# Mutational analysis of a minibinder against a GNAT family acetyltransferase from Micromonosporaceae

The target is an acetyltransferase (GNAT) family protein from Micromonosporaceae.

Target sequence: MLEDTSRAGFTLVTARTNDQLVGAAFGWTMPAGTWWSRADAQPSRDVLDADKFAVMEWIVRPDRRGKGIGAQLIRRLLTGRPESYATLASDPRSEAREIYERAGWRQVARTTLTWGPAMDLLVINLPLSITDGDRTAG

Starting minibinder sequence: DDDDEVEVEKVILKNPNFRIELVRLLKELLALFSEASKGTDSDVAKKKIEIFRKAIEKVEKSPDEDEEEEELEIEILDFFPENMDVLVFFFFD

In silico complex, binder last:
């Protein structure tokens, strides 16, 4: 591991079936006091002043979706992490946006890529809740 | 369906195998991104594919020397952060 030359806290999780890669998630630590560039707002002071794990990618093969692989990937990526929060950028037009909201991710801000569409900036508290959405709603 | 066993594991790259494992992983990720991007008109997907292609090219051009491996890792990580300010989306569960 080359911590000085790599993104601090870089972590990659893969999902494989019979040695075939069917999904992946990775990210790295966004240090306390930092936030997404070009964000239209900063998060609350609690989030801003803590280390956050930035999820940079979270993907499953189209022909393997709907089987819980995405949930397994993110749980394995974020379980046991020392950061107090995780954060990601989501395309507001994506169907994954509703999945993030049901899983407890909350929108804090937006950013505009210089080469692409506006993205919603989401945050979730760590450690992840196993039953946060299932206790009352089902 | 019952034969579909999925193993979800953290990837740990060790120094002696770092370059070989990194190249394999980057190629697998590129294939995954390409498959997931079929039929979409997404500038972000195109950018991600371009970044991974360039990273693979740089790793493959590097000789099998420990000093080159350290320099190559720095260049690959620079591609990730600088060319992908905001990365997270693609289809998942």
């Amino acid at each position: 591991m080359l911590e000085d030359t790599s993104r601090a806290g870089f972590t990659l999780v893969t999902a494989r079936t019979n040695d075939q890669l069917v999904g992946a998630a990775f990210g790295w630590t966004m240090p306390a006091g930092t936030w997404w560039s070009r964000a239209d707002a900063q998060p609350s002071r609690d989030v801003l002043d803590a280390d956050k794990f930035a999820v940079m990618e979270w993907i499953v093969r189209p022909d393997r979706r709907g089987k819980g692989i995405g949930a397994q990937l993110i749980r394995r990526l974020l379980t046991g992490r020392p950061e107090s929060y995780a954060t990601l950028a989501s395309d507001p037009r994506s169907e994954a946006r509703e999945i993030y909201e049901r899983a407890g991710w909350r929108q804090v801000a937006r950013t505009t890529l210089t080469w692409g569409p506006a993205m919603d900036l989401l945050v979730i508290n760590l450690p992840l809740s196993i039953t946060d959405g299932d206790r009352t709603a089902g | 369906d019952d034969d579909d066993e999925v193993e979800v594991e953290k990837v740990i790259l060790k120094n002696p195998n770092f370059r070989i494992e990194l190249v394999r992983l980057l190629k697998e990720l590129l294939a995954l991104f390409s498959e997931a991007s079929k039929g979409t008109d997404s500038d972000v997907a195109k950018k991600k594919i371009e970044i991974f292609r360039k990273a693979i090219e740089k790793v493959e051009k590097s000789p099998d020397e420990d000093e080159e491996e350290e320099e190559l890792e720095i260049e690959i990580l620079d591609f990730f952060p600088e060319n992908m300010d905001v990365l997270v989306f693609f289809f998942f569960d």

Every structure and every binding effect discussed here comes from computation; none has been measured in the laboratory.

## 1. K47R

The parent, meaning the best design so far, is here the starting design. Its K47 sits on helix 2 and packs against target W115. The mutation keeps the positive charge but exchanges the amine for a broader, flat guanidinium group. Predicted binding is essentially unchanged, and the parent stays in place. In the model, R47 still lies against W115. Either long, cationic side chain probably suits the face of this tryptophan, so the swap changes little.

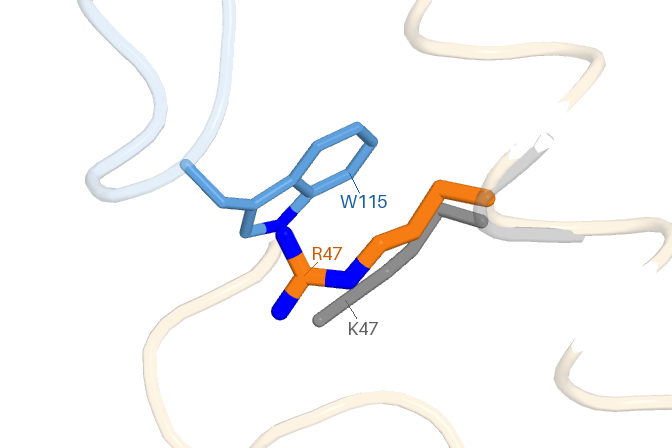
Close-up of K47R, with the old side chain in gray, the new one in orange and target W115 in blue. Here and below, any dashes link polar atoms that lie close in one sampled model; the discussion ignores those that don't recur across predictions.

## 2. D43E/I74D

This mutant changes two helices. On helix 2, D43 makes only marginal contact with target W115; on helix 3, I74 packs against target T5. The double mutant is predicted to bind about as well as the parent, which is retained. E43 now packs on W115, while D74 forms a salt bridge with target R7, as does the neighboring binder residue D78. The new charge pairing probably does little more than offset the hydrophobic contact given up at T5, though the two mutations cannot be judged separately.

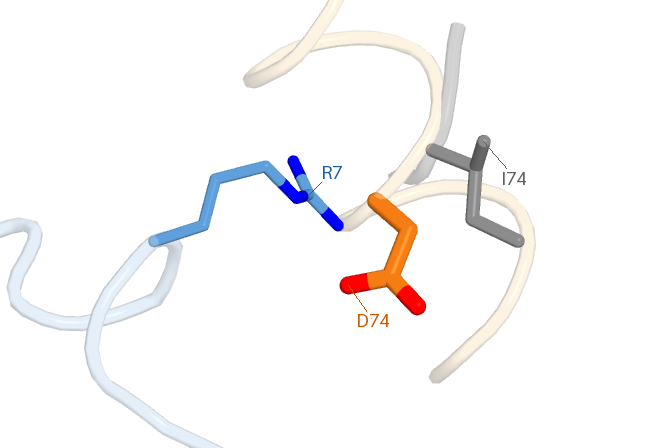
Close-up of I74D near target R7, with the old binder laid onto the new pose.

## 3. K10E

K10 lies on the binder's strand 1, where it packs on target T11, V13 and R76. Its positive charge sits close to that of R76, an unfavorable pairing. The mutation reverses the charge, yet the mutant shows no clear change in predicted binding and is not carried forward. E10 keeps only the contact with T11 and forms no salt bridge with R76. Relief from the like charges may be balanced by the packing that is lost.

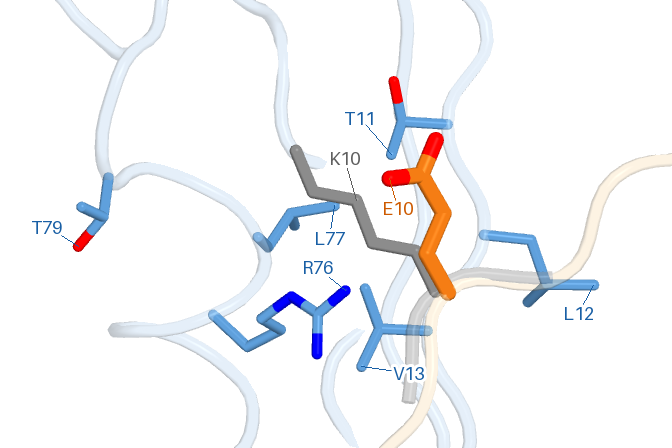
Close-up of K10E, with target residues T11, L12, V13, R76, L77 and T79 drawn.

## 4. L32T

L32 is in the middle of helix 1 and touches a broad patch of the target: L21, V22, G23, I59 and the side chain of R61. Threonine is shorter and carries a hydroxyl group. The mutant is predicted to bind worse than the parent, which remains the starting design. T32 reaches only I59 and R61, leaving L21, V22 and G23 without their partner. The likely reason is size: threonine is too small to cover a nonpolar patch that leucine spans.

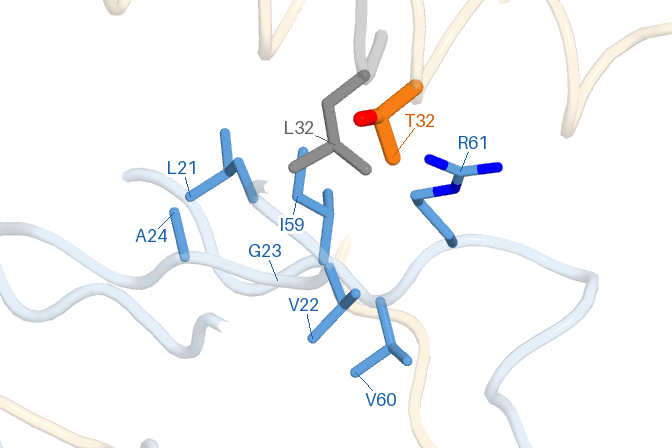
Close-up of L32T, with target residues L21, V22, G23, A24, I59, V60 and R61 drawn.

## 5. E35D/F92Y

E35, on helix 1, grazes target R61 and P62. F92, in the C-terminal loop, packs on target V60. The first mutation shortens an acid; the second adds a hydroxyl group to an aromatic ring. Together they leave predicted binding much as it was, and the parent stands. D35 forms a salt bridge with R61 but also comes near target D63, which has the same charge. Y92 shifts its packing from V60 to R65. The attraction and repulsion around D35 may largely cancel, although the pair does not show what each mutation contributes.

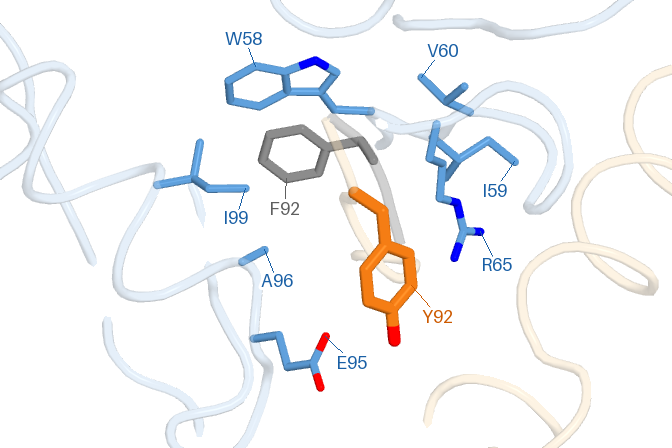
Close-up of F92Y, with target residues W58, I59, V60, R65, E95, A96 and I99 drawn.

## 6. P81K

P81 lies on helix 3 and does little at the interface beyond brushing target R7. The mutation replaces this compact, rigid residue with a long, flexible and positively charged one. Predicted binding is far stronger, and P81K becomes the parent. K81 packs on target W28, a contact that proline does not make. Elsewhere on helix 3, E70 gains a salt bridge with R7, and E73 and I74 pack against the same arginine. Lysine's length and charge probably suit the aromatic surface of W28, but the contacts alone do not establish why the gain is so large.

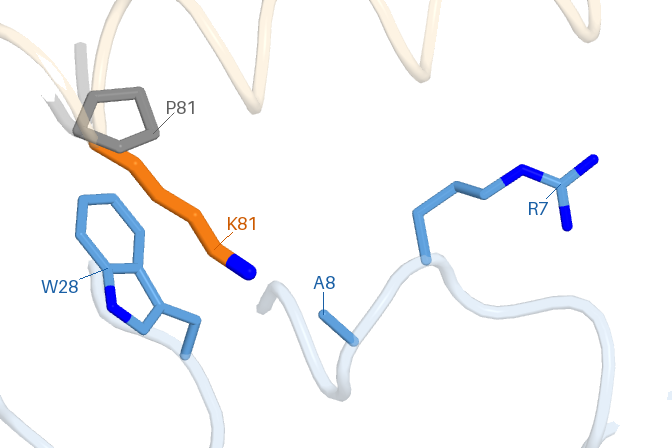
Close-up of P81K, with target residues R7, A8 and W28 drawn.

## 7. E70D/F89P

In the new parent, E70 on helix 3 packs on target R7 and forms a salt bridge with it. F89, in the C-terminal loop, packs on target D91, L113, P117 and M119. The mutations shorten the acid and replace the phenylalanine with proline. The double mutant is predicted to bind worse, so P81K remains the parent. D70 has no steady contact with the target, and P89 only grazes S37 and R38. The shorter acid plausibly fails to reach R7, but the loss of the phenylalanine contacts could matter equally.

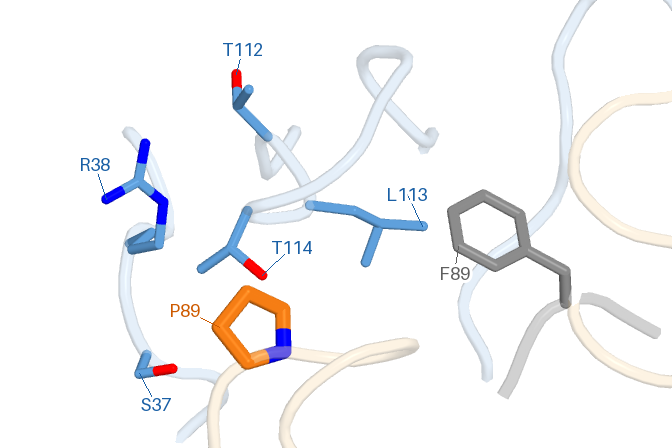
Close-up of F89P near target S37, R38, T112, L113 and T114, with the old binder laid onto the new pose.

## 8. V44E

V44 sits on helix 2 and offers a small nonpolar surface to target W115. The mutation puts a longer, negatively charged side chain in its place. Predicted binding is weaker, and the parent is kept. E44 still packs on W115, so the site itself is not vacated. Farther away, E73 no longer packs on target R7, L87 loses F26, and V88 loses its backbone pairing with M56. A charged group may suit the largely nonpolar tryptophan less well than valine, but the local contact does not explain the result by itself.

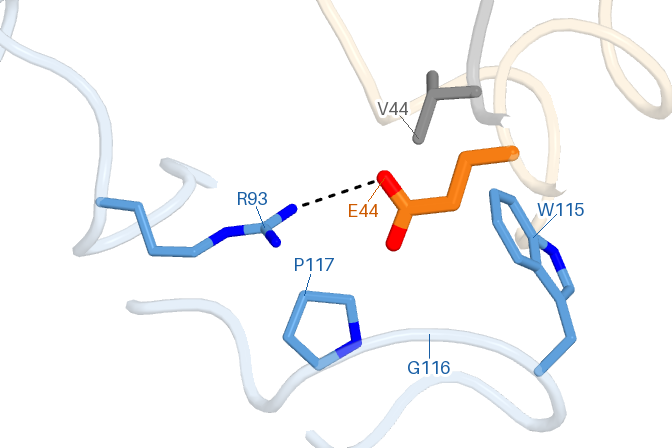
Close-up of V44E, with target residues R93, W115, G116 and P117 drawn.

## 9. E28K/F89I

E28, on helix 1, forms a salt bridge with target R16 and packs on L21. F89 is the loop residue that covers target D91, L113, P117 and M119. Here the acid becomes a base, and the aromatic ring becomes a smaller aliphatic side chain. The mutant is predicted to bind far worse, and the parent is unchanged. K28 keeps its contact with L21 but loses the salt bridge, while I89 packs on M56 instead. Placing a positive charge where R16 had an acidic partner is a plausible cause, though F89I may share in the loss.

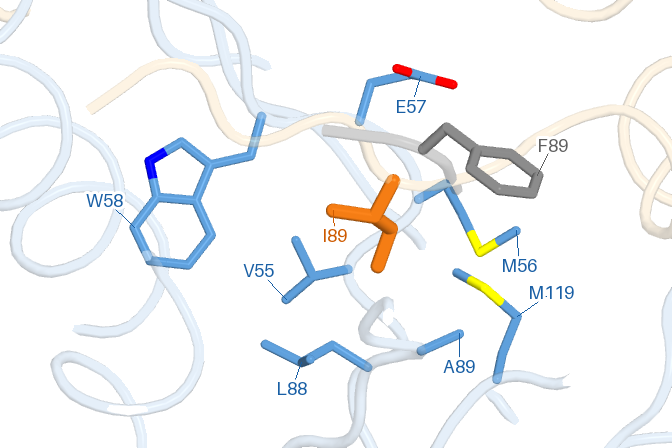
Close-up of F89I, with target residues V55, M56, E57, W58, L88, A89 and M119 drawn.

## 10. V86D/F92A

V86, at the end of helix 3, packs on target W115. F92 now sits in a nonpolar pocket formed by target W58, I59, A96, I99 and Y100. One mutation introduces an acid and the other removes an aromatic ring. Predicted binding is weaker than the parent's, so the pair is not adopted. D86 finds no steady partner. A92 retains packing only on W58, with a backbone hydrogen bond to the same residue. Alanine is probably too small to fill the space left by phenylalanine, but V86D cannot be excluded as a contributor here.

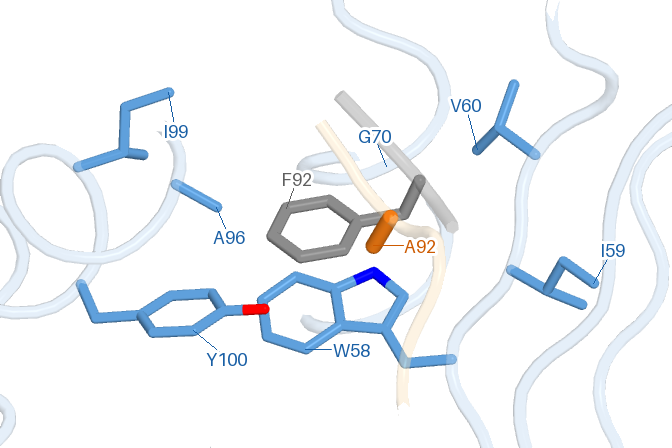
Close-up of F92A, with target residues W58, I59, V60, G70, A96, I99 and Y100 drawn.

## 11. V86D/F89P

This mutant pairs two mutations already seen in other combinations. In the parent, V86 packs on target W115, and F89 packs on D91, L113, P117 and M119. The pair is predicted to bind better, and P81K/V86D/F89P becomes the parent. D86 now hydrogen-bonds to both the side chain and the backbone of target T114, while also packing on T114 and W115. P89 packs on M56 and E57. In exchange, D85 loses its own hydrogen bond to the T114 backbone. A polar side chain probably suits T114 better than valine does, but the gain belongs to the pair.

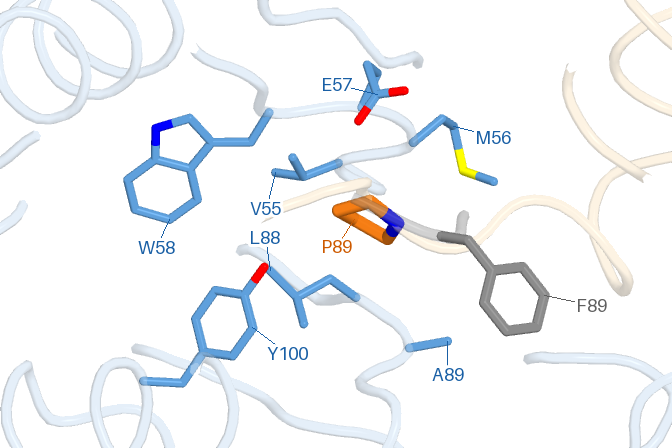
Close-up of F89P, with target residues V55, M56, E57, W58, L88, A89 and Y100 drawn.

## 12. I74D/D85E

Both residues are on helix 3. I74 packs on target R7, whereas D85 hydrogen-bonds to target S37 and packs on R38. The mutations give position 74 a negative charge and lengthen the acid at position 85. The mutant is predicted to bind worse than the parent, which stays. E85 keeps a hydrogen bond to the S37 side chain, adds one to its backbone, and packs on W36. D74, however, has no steady contact. The lost packing on R7 is the likelier weakness, since an opposite charge helps little if it does not engage the arginine.

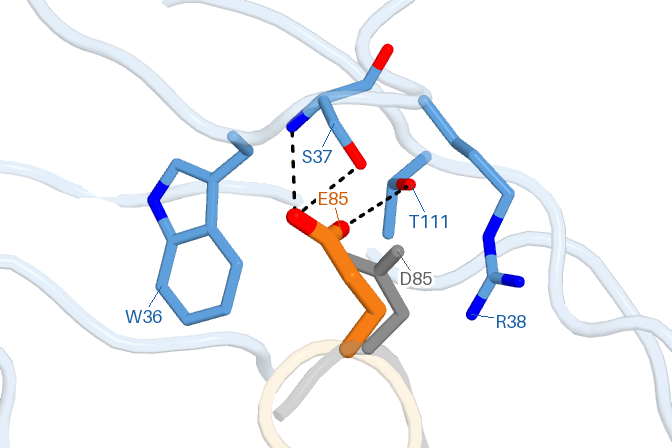
Close-up of D85E, with target residues W36, S37, R38 and T111 drawn.

## 13. F52Y/V88H

F52, on helix 2, packs on target F26. V88, in the C-terminal loop, packs on S90, L113 and M119. Both mutations add polar character to positions that face mostly nonpolar neighbors. Predicted binding is weaker, and the parent remains. Y52 only skims F26 and E57, while H88 keeps L113 and M119 but loses S90. D86 gains a salt bridge with target R38, evidently without making up the difference. The added polarity may fit these surfaces poorly, but the share of each mutation is unknown.

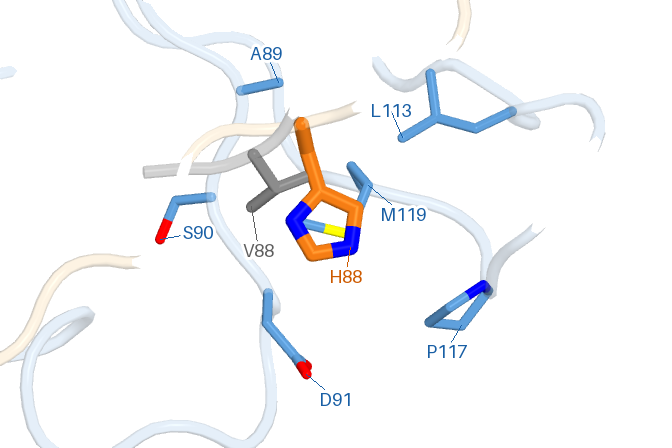
Close-up of V88H, with target residues A89, S90, D91, L113, P117 and M119 drawn.

## 14. K10E/L87V

K10, on strand 1, packs on target T11 and R76. L87, at the start of the C-terminal loop, packs on target M56. The mutant combines a charge reversal with the shortening of a nonpolar side chain. It is predicted to bind far worse than the parent and is set aside. E10 does form a salt bridge with R76 this time, but V87 hardly reaches M56. On helix 3, E70 loses its salt bridge with R7, and I74 its packing there. Because K10E alone made little difference in the starting design, L87V is the more suspect change, though that background was different.

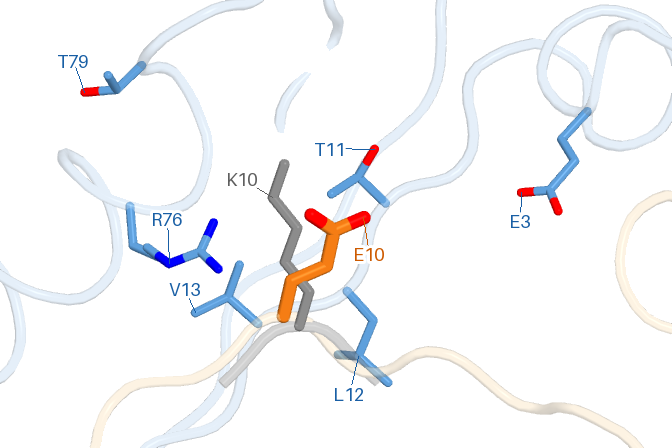
Close-up of K10E, with target residues E3, T11, L12, V13, R76 and T79 drawn.

## 15. F91Y

F91 belongs to the C-terminal loop and packs on target A96 and I99. The mutation adds only a hydroxyl group to the ring. Even so, predicted binding is far weaker, and the parent is retained. Y91 loses its packing on A96 and I99, leaving a backbone hydrogen bond to W58. On helix 3, I74 and L77 also lose their contacts with R7. The missing nonpolar packing fits the decline, but the contacts do not show why so small a change should displace the ring.

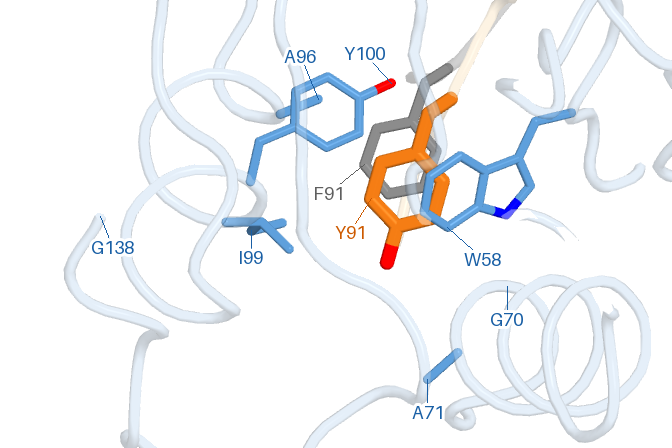
Close-up of F91Y, with target residues W58, G70, A71, A96, I99, Y100 and G138 drawn.

## 16. L77N

L77 lies on helix 3 and packs on target R7, F10 and W28. Asparagine is smaller and polar. The mutant is predicted to bind far worse, leaving the parent as it was. N77 barely meets F10 and W28 and no longer touches R7. Contacts made by E28 and L29 with target L21 also disappear. A short amide is probably a poor replacement for leucine between two aromatic residues, where nonpolar bulk is needed.

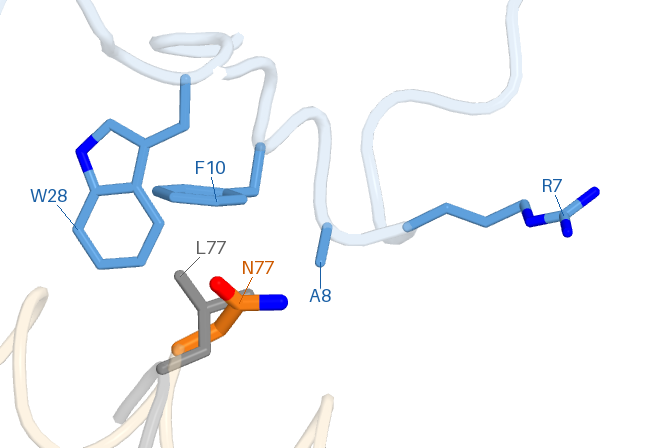
Close-up of L77N, with target residues R7, A8, F10 and W28 drawn.

## 17. K47R

This mutation returns in a different background. K47, on helix 2, again packs on target W115, and arginine again preserves the charge. This time predicted binding is weaker, and the parent keeps its lysine. R47 still packs on W115, so the local contact does not account for the change. The visible losses are distant: I12 leaves target L2, and both I74 and L77 leave R7. Why they accompany this mutation is not clear from the model.

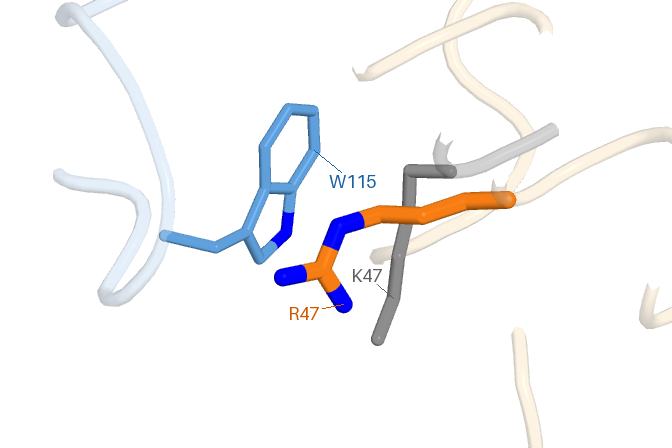
Close-up of K47R, with target W115 drawn.

## 18. K10E/F91Y

Two mutations seen earlier are now combined. K10 packs on target T11 and R76; F91 packs on A96 and I99. The double mutant is predicted to bind about as well as the parent, which is not replaced. E10 keeps T11 but loses R76, and E70 loses its salt bridge with R7. Y91, unlike in the F91Y single mutant, stays packed on A96 and I99. Tyrosine therefore seems tolerable when its ring holds this nonpolar site, although the contacts do not explain why K10E should accompany that difference.

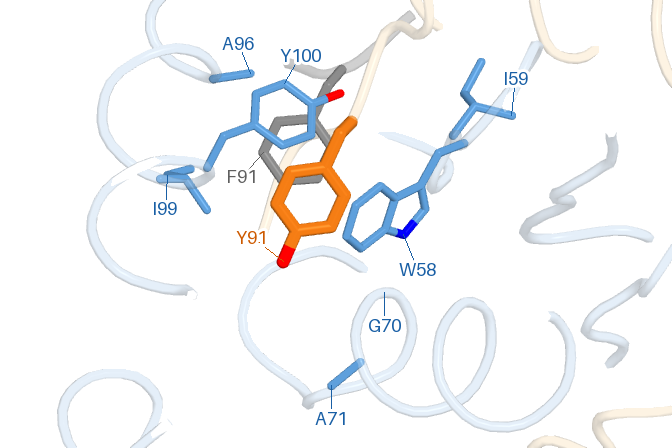
Close-up of F91Y, with target residues W58, I59, G70, A71, A96, I99 and Y100 drawn.

## 19. A36S

A36, on helix 1, packs on target P62. Serine is nearly the same size but adds a hydroxyl group. Predicted binding is indistinguishable from the parent's, and the alanine is kept. S36 still packs on P62, while I12 loses L2 and E28 loses its packing on L21. The small change in size probably explains why the local contact survives.

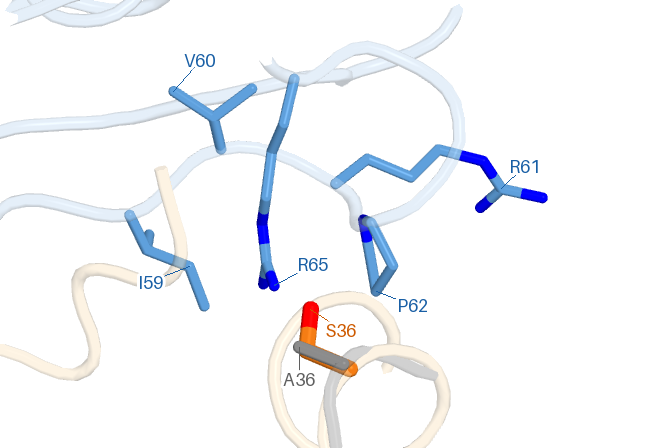
Close-up of A36S, with target residues I59, V60, R61, P62 and R65 drawn.

## The final design and what the target wants

The best design is P81K/V86D/F89P, predicted to bind far better than the starting design.

Final minibinder sequence: DDDDEVEVEKVILKNPNFRIELVRLLKELLALFSEASKGTDSDVAKKKIEIFRKAIEKVEKSPDEDEEEEELEIEILDFFKENMDDLVPFFFD

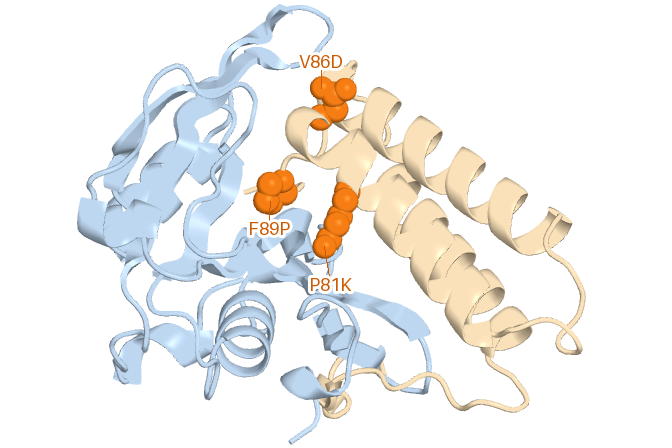
The whole final complex, with the target in pale blue, the binder in pale orange and the side chains that differ from the start as orange spheres.

The predictions favor a binder that matches this target's mixture of nonpolar patches and positive charges. On helix 1, position 32 needs a leucine-sized nonpolar side chain to cover L21, V22 and G23; threonine falls short. An acid at position 28 suits target R16, and a lysine there is best avoided, although it was tested only alongside F89I.

Helix 3 carries much of the interface. Leucine at 77 serves R7, F10 and W28, and asparagine is a poor substitute. Glutamate at 70 can pair with R7, while lysine at 81 offers W28 a long, cationic partner and gives the clearest single gain. At 86, aspartate can engage T114, but its benefit appears only together with F89P, and it finds no steady partner beside F92A.

In the C-terminal loop, the predictions favor nonpolar side chains that keep their packing: leucine at 87 against M56, and large aromatic rings at 91 and 92 around A96 and I99. Tyrosine at 91 is a risk rather than a firm exclusion, and the evidence at 87 and 92 comes from paired mutations. Facing W115, valine at 44 is preferable to glutamate, and lysine at 47 is the safer choice because arginine's effect varies with background. Position 10 tolerates a charge reversal in some settings, and position 36 accepts either alanine or serine. More broadly, a new charge should have a partner within reach, and nonpolar contacts should not be traded away for it.